Changing a nanobody against a DUF4224 domain-containing protein

The starting design is a nanobody (VHH) of 122 residues, modelled against a DUF4224 domain-containing protein from Xanthomonadales. All structures and binding outcomes here come from computation, and none has been measured.

Target, possibly one domain of the full protein: MSALLTPDDLQALTHKRQPAAQIRELRRMGLQPIVRADGTPAITWDAVNARMQGQAAKPRPQLNLRAFQKAG

Starting nanobody: QVQLQESGGGLVQAGDSLRLSCTTSGSSPDINLIGWFRQAPGEEREFGASILWTGSPNYADSVKGRFTISRDNAKNTVYLQMNSLKAEDTAVYYCAALGFDRRLSLFDLNYWGQGTQVTVSS

Predicted starting complex, target first:
């Protein structure tokens, strides 16, 4: 699903009410929101879920993970 | 450390229902989002459903209308009710959590369970 996060979803995810603060928190999470003309962030659930998946440690020892989890 | 444990997987027939559970334990960072992901043999892991700490759910198109995600904060548990199961739902199902520390801006964000197998035979 490529639905956008609603304003309530953005507030729940970022714990911020103001659009500028929401944008900062999304970027800190490694997300790249699009900024609408009114200054509000737009981001899809696909992007949020992909970011969660791409930073995940493997369910087993982290050493089984390749490029994403071999930081250090 | 947060630990996630899945349960409720098994072998069922097409059209059946299963309920998966994801229980969090250990140290208690803020958990903003818990999701269910699945990986079929030979496929990439894909999103199924997720739920914000406020209870707002989100679903992949492939499961929308058939799966329902919910949470019981008193039990630190997120549930995935899977109805009208199809053979293509066969996969290992993982729960994952996004943790967030607002004060420290630390994003050790991804916690994953070990997975539970769901097999749907026709």
């Amino acid at each position: 699903m490529s639905a956008l996060l609603t304003p309530d979803d953005l507030q729940a995810l970022t714990h911020k009410r103001q659009p500028a603060a929401q944008i900062r928190e999304l970027r800190r999470m490694g997300l790249q929101p699009i900024v609408r003309a009114d200054g509000t962030p737009a981001i899809t659930w696909d992007a949020v879920n992909a970011r969660m998946q791409g930073q995940a440690a493997k369910p087993r020892p982290q050493l089984n993970l390749r490029a994403f989890q071999k930081a250090g | 450390q947060v630990q996630l444990q899945e349960s409720g997987g098994g072998l069922v027939q097409a059209g059946d229902s299963l309920r998966l559970s994801c229980t969090t334990s250990g140290s208690s960072p803020d958990i903003n989002l818990i999701g269910w992901f699945r990986q079929a043999p030979g496929e990439e892991r894909e999103f199924g459903a997720s739920i914000l700490w406020t209870g707002s759910p989100n679903y992949a198109d492939s499961v929308k209308g058939r799966f329902t995600i919910s949470r019981d904060n008193a039990k630190n548990t997120v549930y995935l009710q899977m109805n009208s199961l199809k053979a293509e739902d066969t996969a290992v199902y993982y729960c994952a959590a996004l943790g967030f520390d607002r004060r420290l801006s630390l994003f050790d964000l991804n916690y994953w369970g070990q997975g539970t197998q769901v097999t749907v035979s026709s």

Numbering runs sequentially along each chain, with no antibody scheme. The nanobody's CDR1 and CDR2 loops meet the target from Asp9 to His15 and at Trp45, while CDR3 reaches target His15, Arg28 and Met52. The framework joins in, with binder Phe37, Arg45, Phe47 and Trp112 lying along the target helix that carries Asn49, Met52 and Gln53. Each candidate is made from the running best, at first this design, and compared with it. Changes are always in the binder.

We begin with Thr54Asn in CDR2, where the threonine rests against target Ala12. This presumably makes the binder inferior to the running best, so it is dropped. The asparagine still touches Ala12, leaving no clear explanation in the contacts, though threonine's methyl group may suit an alanine better than an amide does.

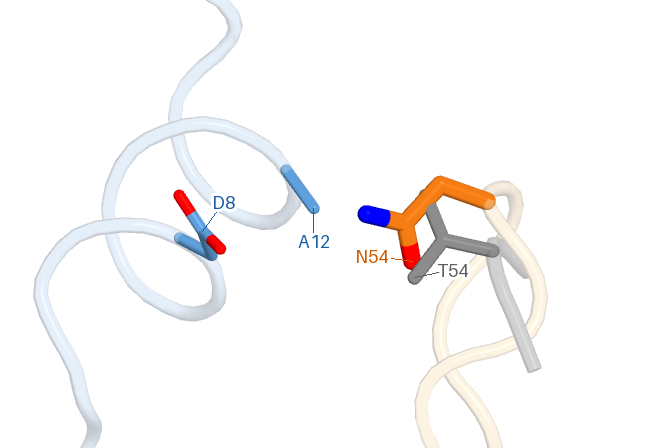
Thr54Asn near target Asp8 and Ala12, with the old side chain gray, the new one orange and target residues blue. Throughout, dashed lines are the polar contacts of just the one model drawn; only those that persist from model to model count as bonds in the text.

The next candidate combines Leu52Arg in CDR2 with Ser105Asp in CDR3. The leucine nestles among target Asp9, Ala12, Leu13 and Trp45, and the serine hydrogen-bonds to target Arg28. Predicted binding worsens greatly, and the pair is discarded. No reliable placement of the nanobody emerges. A charge in the leucine's largely nonpolar site is a plausible cause, but the two changes cannot be separated.

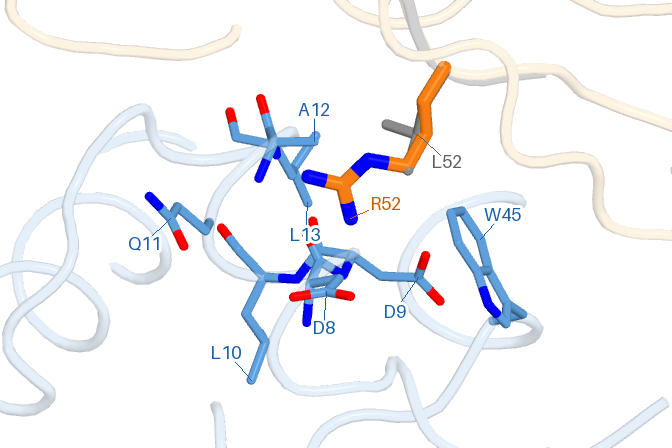
Leu52Arg laid onto the earlier design's pose, near target Asp9, Ala12, Leu13 and Trp45.

Leu33Phe in CDR1 comes with Ser50Gln in CDR2. The leucine contacts target Trp45 and Met52, while the serine only grazes target Trp45 and Asn49. Should these be adopted, the target is expected to be held far more weakly, so the running best stands. The pose becomes uncertain, perhaps because two larger side chains crowd the same helix.

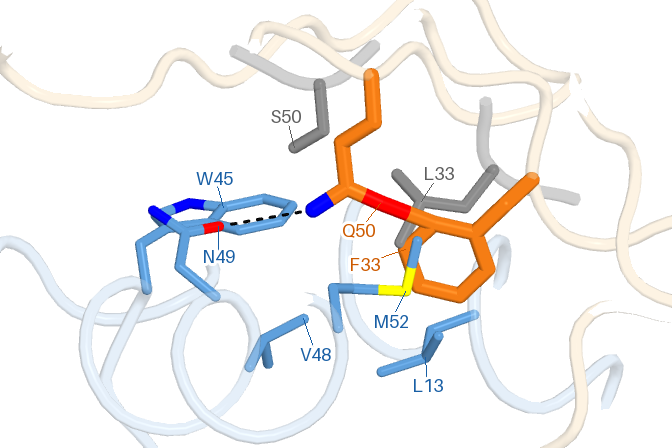
Leu33Phe and Ser50Gln beside target Trp45, Asn49 and Met52.

Asp108Ala changes a CDR3 residue with no consistent target contact. The computed verdict is inconsequential, and the aspartate stays. The alanine does touch target Met29, but that small nonpolar contact seems to count for little in this design.

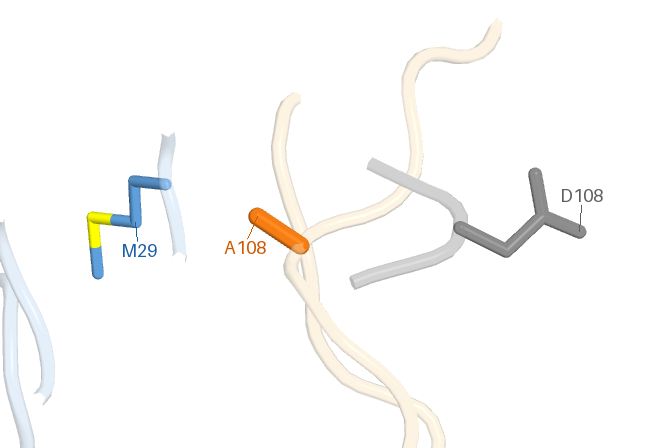
Asp108Ala beside target Met29, with the old binder laid onto the new pose.

Trp53Met and Thr54Ile in CDR2 are tried with Ala97Trp in CDR3. The tryptophan lies against target Ala12 and His15 and hydrogen-bonds to the Ala12 backbone. The threonine also touches Ala12, and the alanine brushes target Met52. For this candidate, predicted binding is lower, and it is set aside. Met53 keeps only the His15 contact, Ile54 hardly reaches Ala12, and Trp97 finds no lasting partner. The nanobody shifts, gaining contacts through Asp30 and Leu98 but losing those of Asn110 with target Met52 and Trp112 with target Gln53. That displacement may be the cost, whichever change drives it.

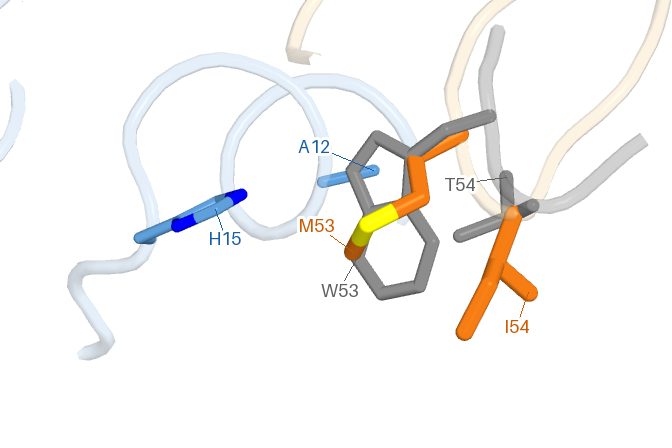
Trp53Met and Thr54Ile beside target Ala12 and His15.

Another candidate joins Leu52His with Phe100Pro and Asn110Ser in CDR3. The leucine occupies its site by target Leu13 and Trp45, the phenylalanine touches target His15, and the asparagine hydrogen-bonds to the backbone of target Met52. In the prediction, these changes greatly weaken binding, and none is kept. The model cannot place the nanobody with confidence. Histidine brings polarity to a greasy site and proline constrains a loop, so several causes are possible.

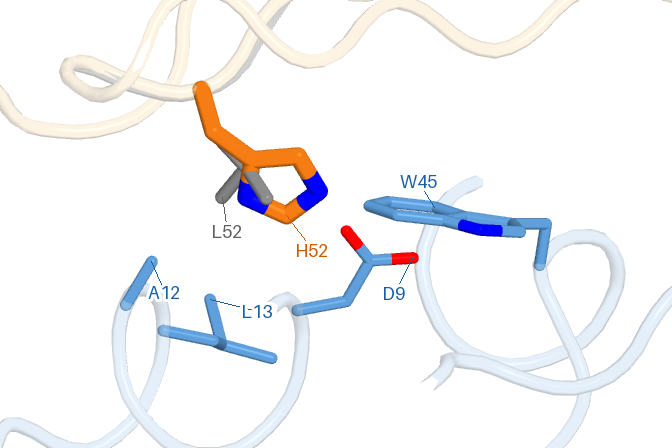
Leu52His laid onto the earlier design's pose, among target Asp9, Ala12, Leu13 and Trp45.

Leu52Phe alters that same leucine, alongside Leu109Phe at a CDR3 position with no regular target contact. The pair presumably leaves the binder inferior to the running best and is not retained. Again there is no dependable pose. Charged, polar and aromatic replacements for Leu52 have all fared poorly, suggesting that its shape matters as well as its hydrophobicity, although each came with other changes.

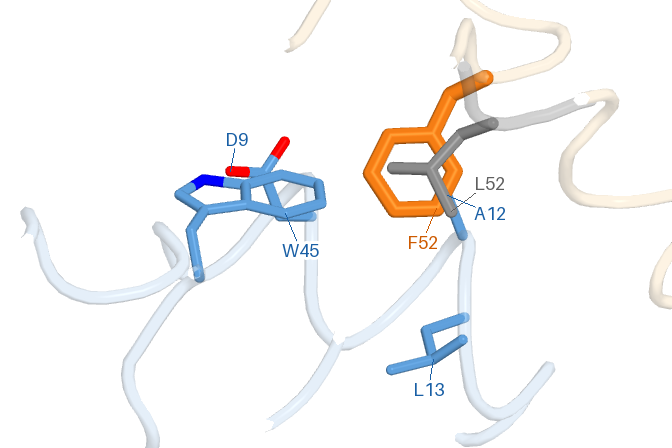
Leu52Phe among target Asp9, Ala12, Leu13 and Trp45.

Next come Pro57Ala, at a CDR2 position that does not steadily engage the target, and Phe100Tyr, whose original ring touches target His15. Predicted binding improves, and this candidate becomes the running best. Tyr100 now lies against target Glu25 and Met29 and hydrogen-bonds to Glu25, while Ala57 remains without a partner. A hydroxyl meeting a carboxylate is an attractive explanation, but removing the proline could also help by relaxing CDR2.

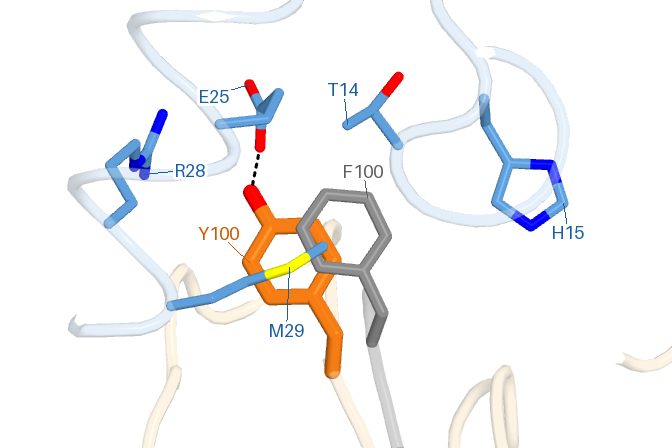
Phe100Tyr with target His15, Glu25, Arg28 and Met29.

Asn32Arg and Leu33Ile in CDR1 are combined with Trp53Gly. The asparagine hydrogen-bonds to target His15 and the Leu13 backbone, the leucine touches target Trp45 and Met52, and the tryptophan covers target Ala12 and His15. With these adopted, the target is expected to be held far more tightly, and all three are carried forward. Arg32 keeps the asparagine's hydrogen bonds, adds one to the backbone of target Thr14, and lies along Leu13 and His15. Ile33 meets target Val48 and Met52, while Gly53 makes no stable contact. Arginine's reach suits exposed backbone carbonyls, and removing the tryptophan may give it room, but this candidate cannot divide the credit.

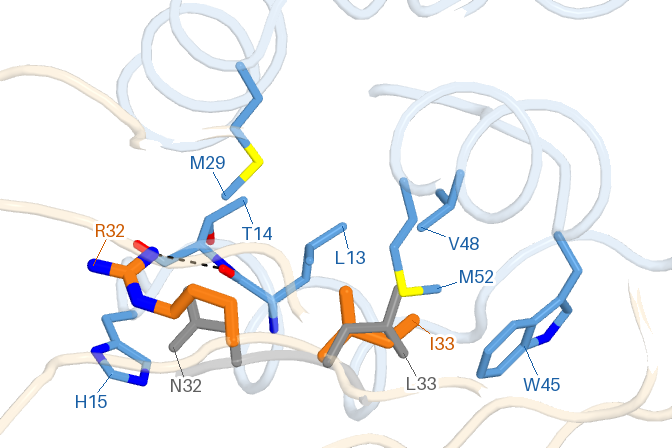
Asn32Arg and Leu33Ile with target Leu13, Thr14, His15, Val48 and Met52.

Asp108Ala returns on this new background, where the aspartate still lacks a consistent partner. The computed verdict is beneficial, and the change enters the running best. Ala108 touches target Met29, and its backbone hydrogen-bonds to target Arg51. Binder Arg32 gains a salt bridge with target Glu25 and contact with Met29, Leu98 reaches target Met52, and Phe107 leaves Met29. Shedding the charge probably lets CDR3 settle differently in its altered surroundings. A change that is neutral in one design can thus matter in another.

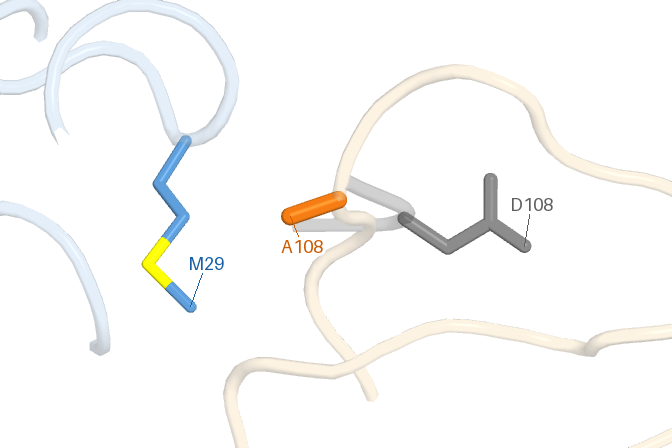
Asp108Ala beside target Met29, with the old binder laid onto the new pose.

Ile33Val is paired with Leu98Gln in CDR3. By now the isoleucine contacts target Leu13, Trp45, Val48 and Met52, and the leucine contacts target Met29, Arg51 and Met52. Predicted binding for the pair is lower, so both original residues stay. Val33 no longer reaches Trp45, and Gln98 gives up Arg51 and Met52 while hydrogen-bonding to the Met29 backbone. Binder Phe107 gains contacts, but Tyr100 loses its bond to target Glu25. Thinner nonpolar coverage is a likely reason for the decline.

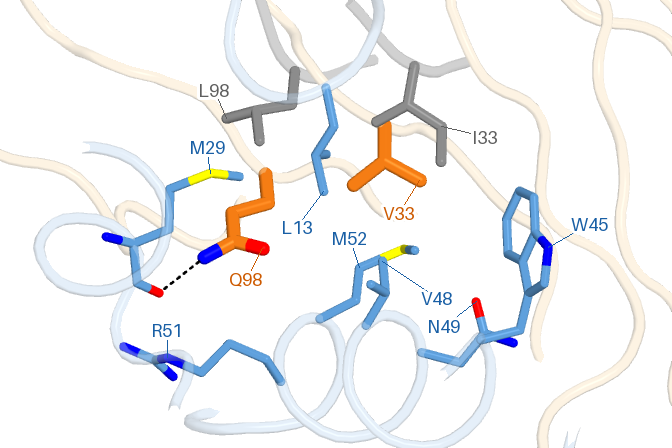
Ile33Val and Leu98Gln with target Leu13, Met29, Trp45, Val48, Arg51 and Met52.

Arg32Gly removes the side chain that engages target Leu13, Thr14, His15, Glu25 and Met29. In the model this weakens binding, and the arginine is retained. Glycine only skims target Ala12 and Leu13, and the hydrogen bonds from binder Tyr100 to target Glu25 and from Leu106 to target Arg28 also disappear. Because the change stands alone, it supports a contribution from Arg32 itself, possibly including steadying CDR3.

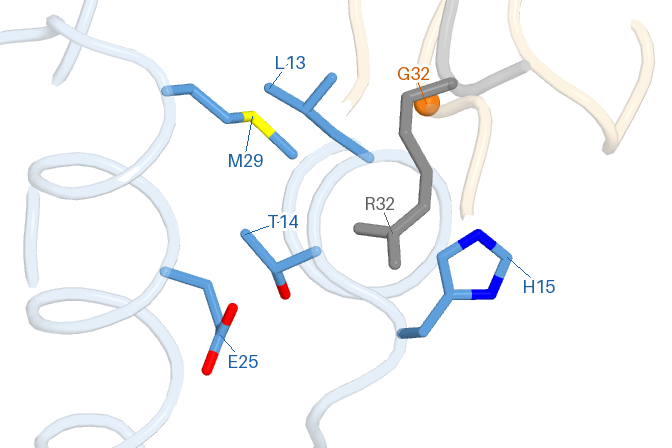
Arg32Gly with target Leu13, Thr14, His15, Glu25 and Met29.

Ser50Arg replaces a serine that now hydrogen-bonds to target Asn49. It presumably makes the binder far inferior to the running best and is rejected. The arginine leans on target Trp45 without that bond. Despite new framework contacts, binder Ile33 loses target Val48, Leu52 loses target Leu13, and Ser56 loses target Asp9. The position appears to have room only for a small residue, which also fits the earlier glutamine result.

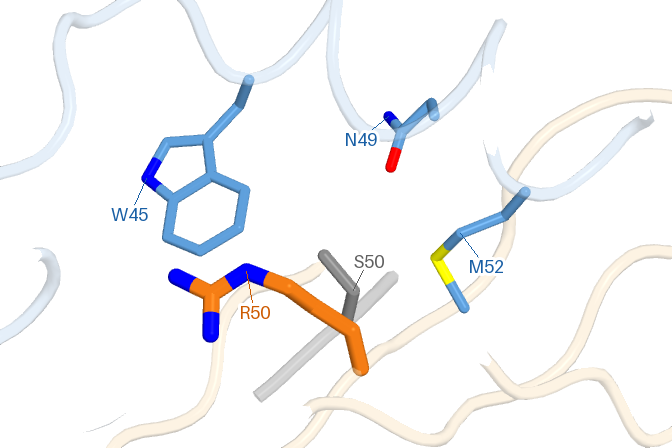
Ser50Arg beside target Trp45, Asn49 and Met52.

Leu106Trp changes a CDR3 residue whose backbone hydrogen-bonds to target Arg28. Predicted binding holds, and the running best is unchanged. The tryptophan keeps that bond and adds nothing, as might be expected where the main chain makes the contact.

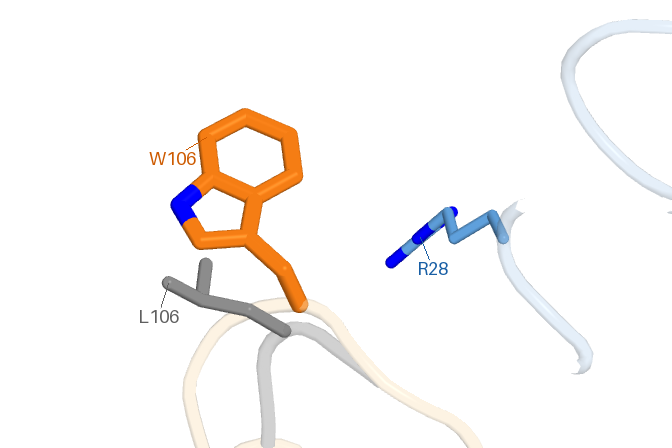
Leu106Trp beside target Arg28, with the old binder laid onto the new pose.

Leu106Tyr revisits that position together with Asn110Lys, where the asparagine hydrogen-bonds to target Arg51 and to the backbone of Arg51 and Met52. Should the pair be adopted, the target is expected to be held about equally tightly, so it is not taken up. Tyr106 keeps the backbone bond and rests against target Arg28. Lys110 lies along Arg51 and bonds to the backbone of target Gln53, but brings like charges together, and binder Leu98 loses target Met52. Gains and losses may cancel.

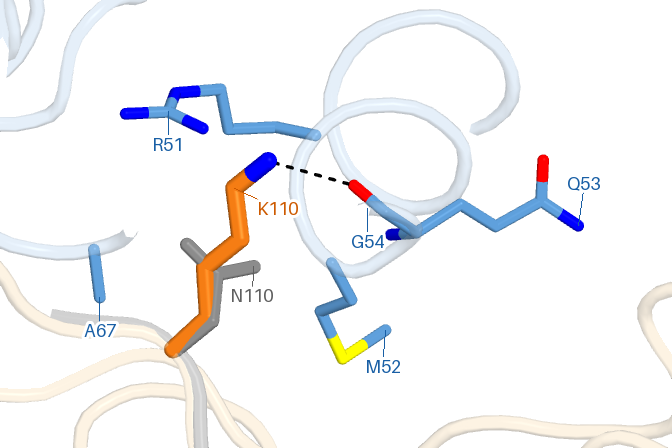
Asn110Lys near target Arg51, Met52 and Gln53, with the old binder laid onto the new pose.

Ser56Arg in CDR2 comes with Ala97Leu and Phe107Trp in CDR3. The serine hydrogen-bonds to target Asp9, while the alanine and phenylalanine lightly touch target Met52 and Arg28, respectively. The computed verdict is strongly detrimental, and all three are dropped. Arg56 forms a salt bridge with Asp9, Trp107 contacts target Arg28 and Met29, and Leu97 still only brushes Met52. However, binder Arg32 loses target Glu25 and Met29, and Ile33 loses target Val48. The added bulk seems to buy new contacts at the expense of more valuable ones.

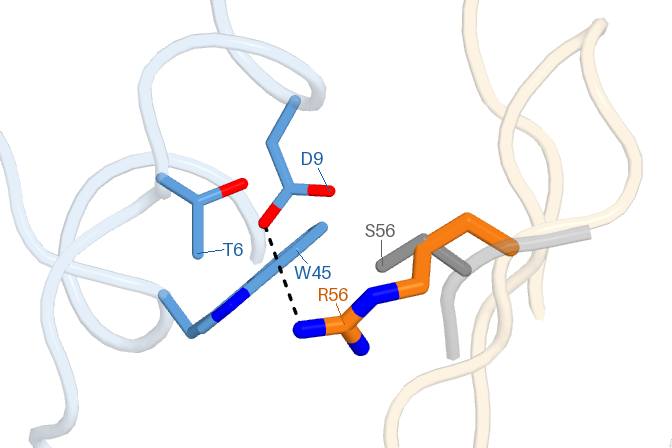
Ser56Arg with target Thr6, Asp9 and Trp45.

Asn110Val removes the amide that bonds to target Arg51 and the Met52 backbone. Predicted binding is steady, and the asparagine stays. Val110 touches Met52, binder Leu98 loses that residue, and Ala108 gains a backbone bond to target Arg28. As with lysine, other contacts seem able to stand in for the asparagine's.

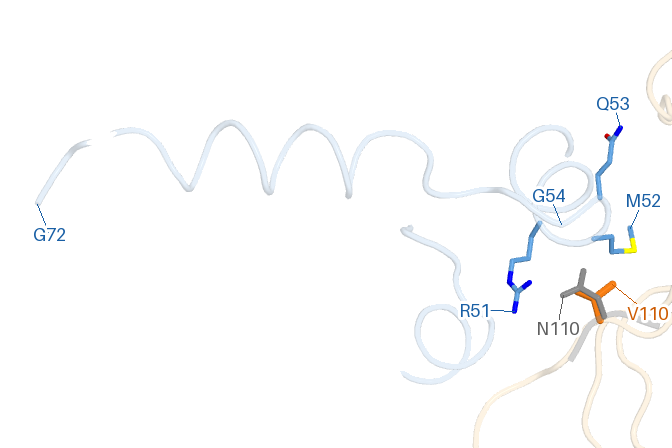
Asn110Val beside target Arg51, Met52 and Gln53.

The best design overall carries Asn32Arg, Leu33Ile, Trp53Gly, Pro57Ala, Phe100Tyr and Asp108Ala. It is predicted to bind far better than the start, with a confidently modelled interface.

Final nanobody: QVQLQESGGGLVQAGDSLRLSCTTSGSSPDIRIIGWFRQAPGEEREFGASILGTGSANYADSVKGRFTISRDNAKNTVYLQMNSLKAEDTAVYYCAALGYDRRLSLFALNYWGQGTQVTVSS

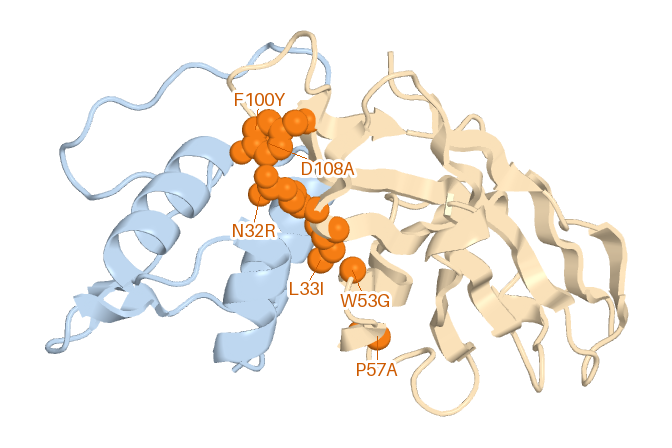
The final complex, with the target pale blue, the binder pale orange and side chains that differ from the start shown as orange spheres.

Against this target, the predictions favor aliphatic side chains over the nonpolar surface formed by its Leu13, Met29, Trp45, Val48 and Met52. Binder Ile33, Leu52 and Leu98 provide them, though the evidence for each comes from combined changes. Binder position 32 favors a long, positively charged hydrogen-bond donor that reaches target Glu25, His15 and the backbone of Leu13 and Thr14, with Tyr100 also bonding to Glu25. A small polar residue suits binder position 50 opposite target Asn49, threonine is preferred to asparagine at 54, and alanine suits 108 once the other retained changes are present. Framework Phe37, Arg45, Phe47 and Trp112 complete the contact with the target helix, while binder positions 106 and 110 tolerate some variety. The predictions argue against bulk at 50, replacing Leu52, trimming Arg32, and large side chains that gain a local contact while pulling CDR1 away from its partners.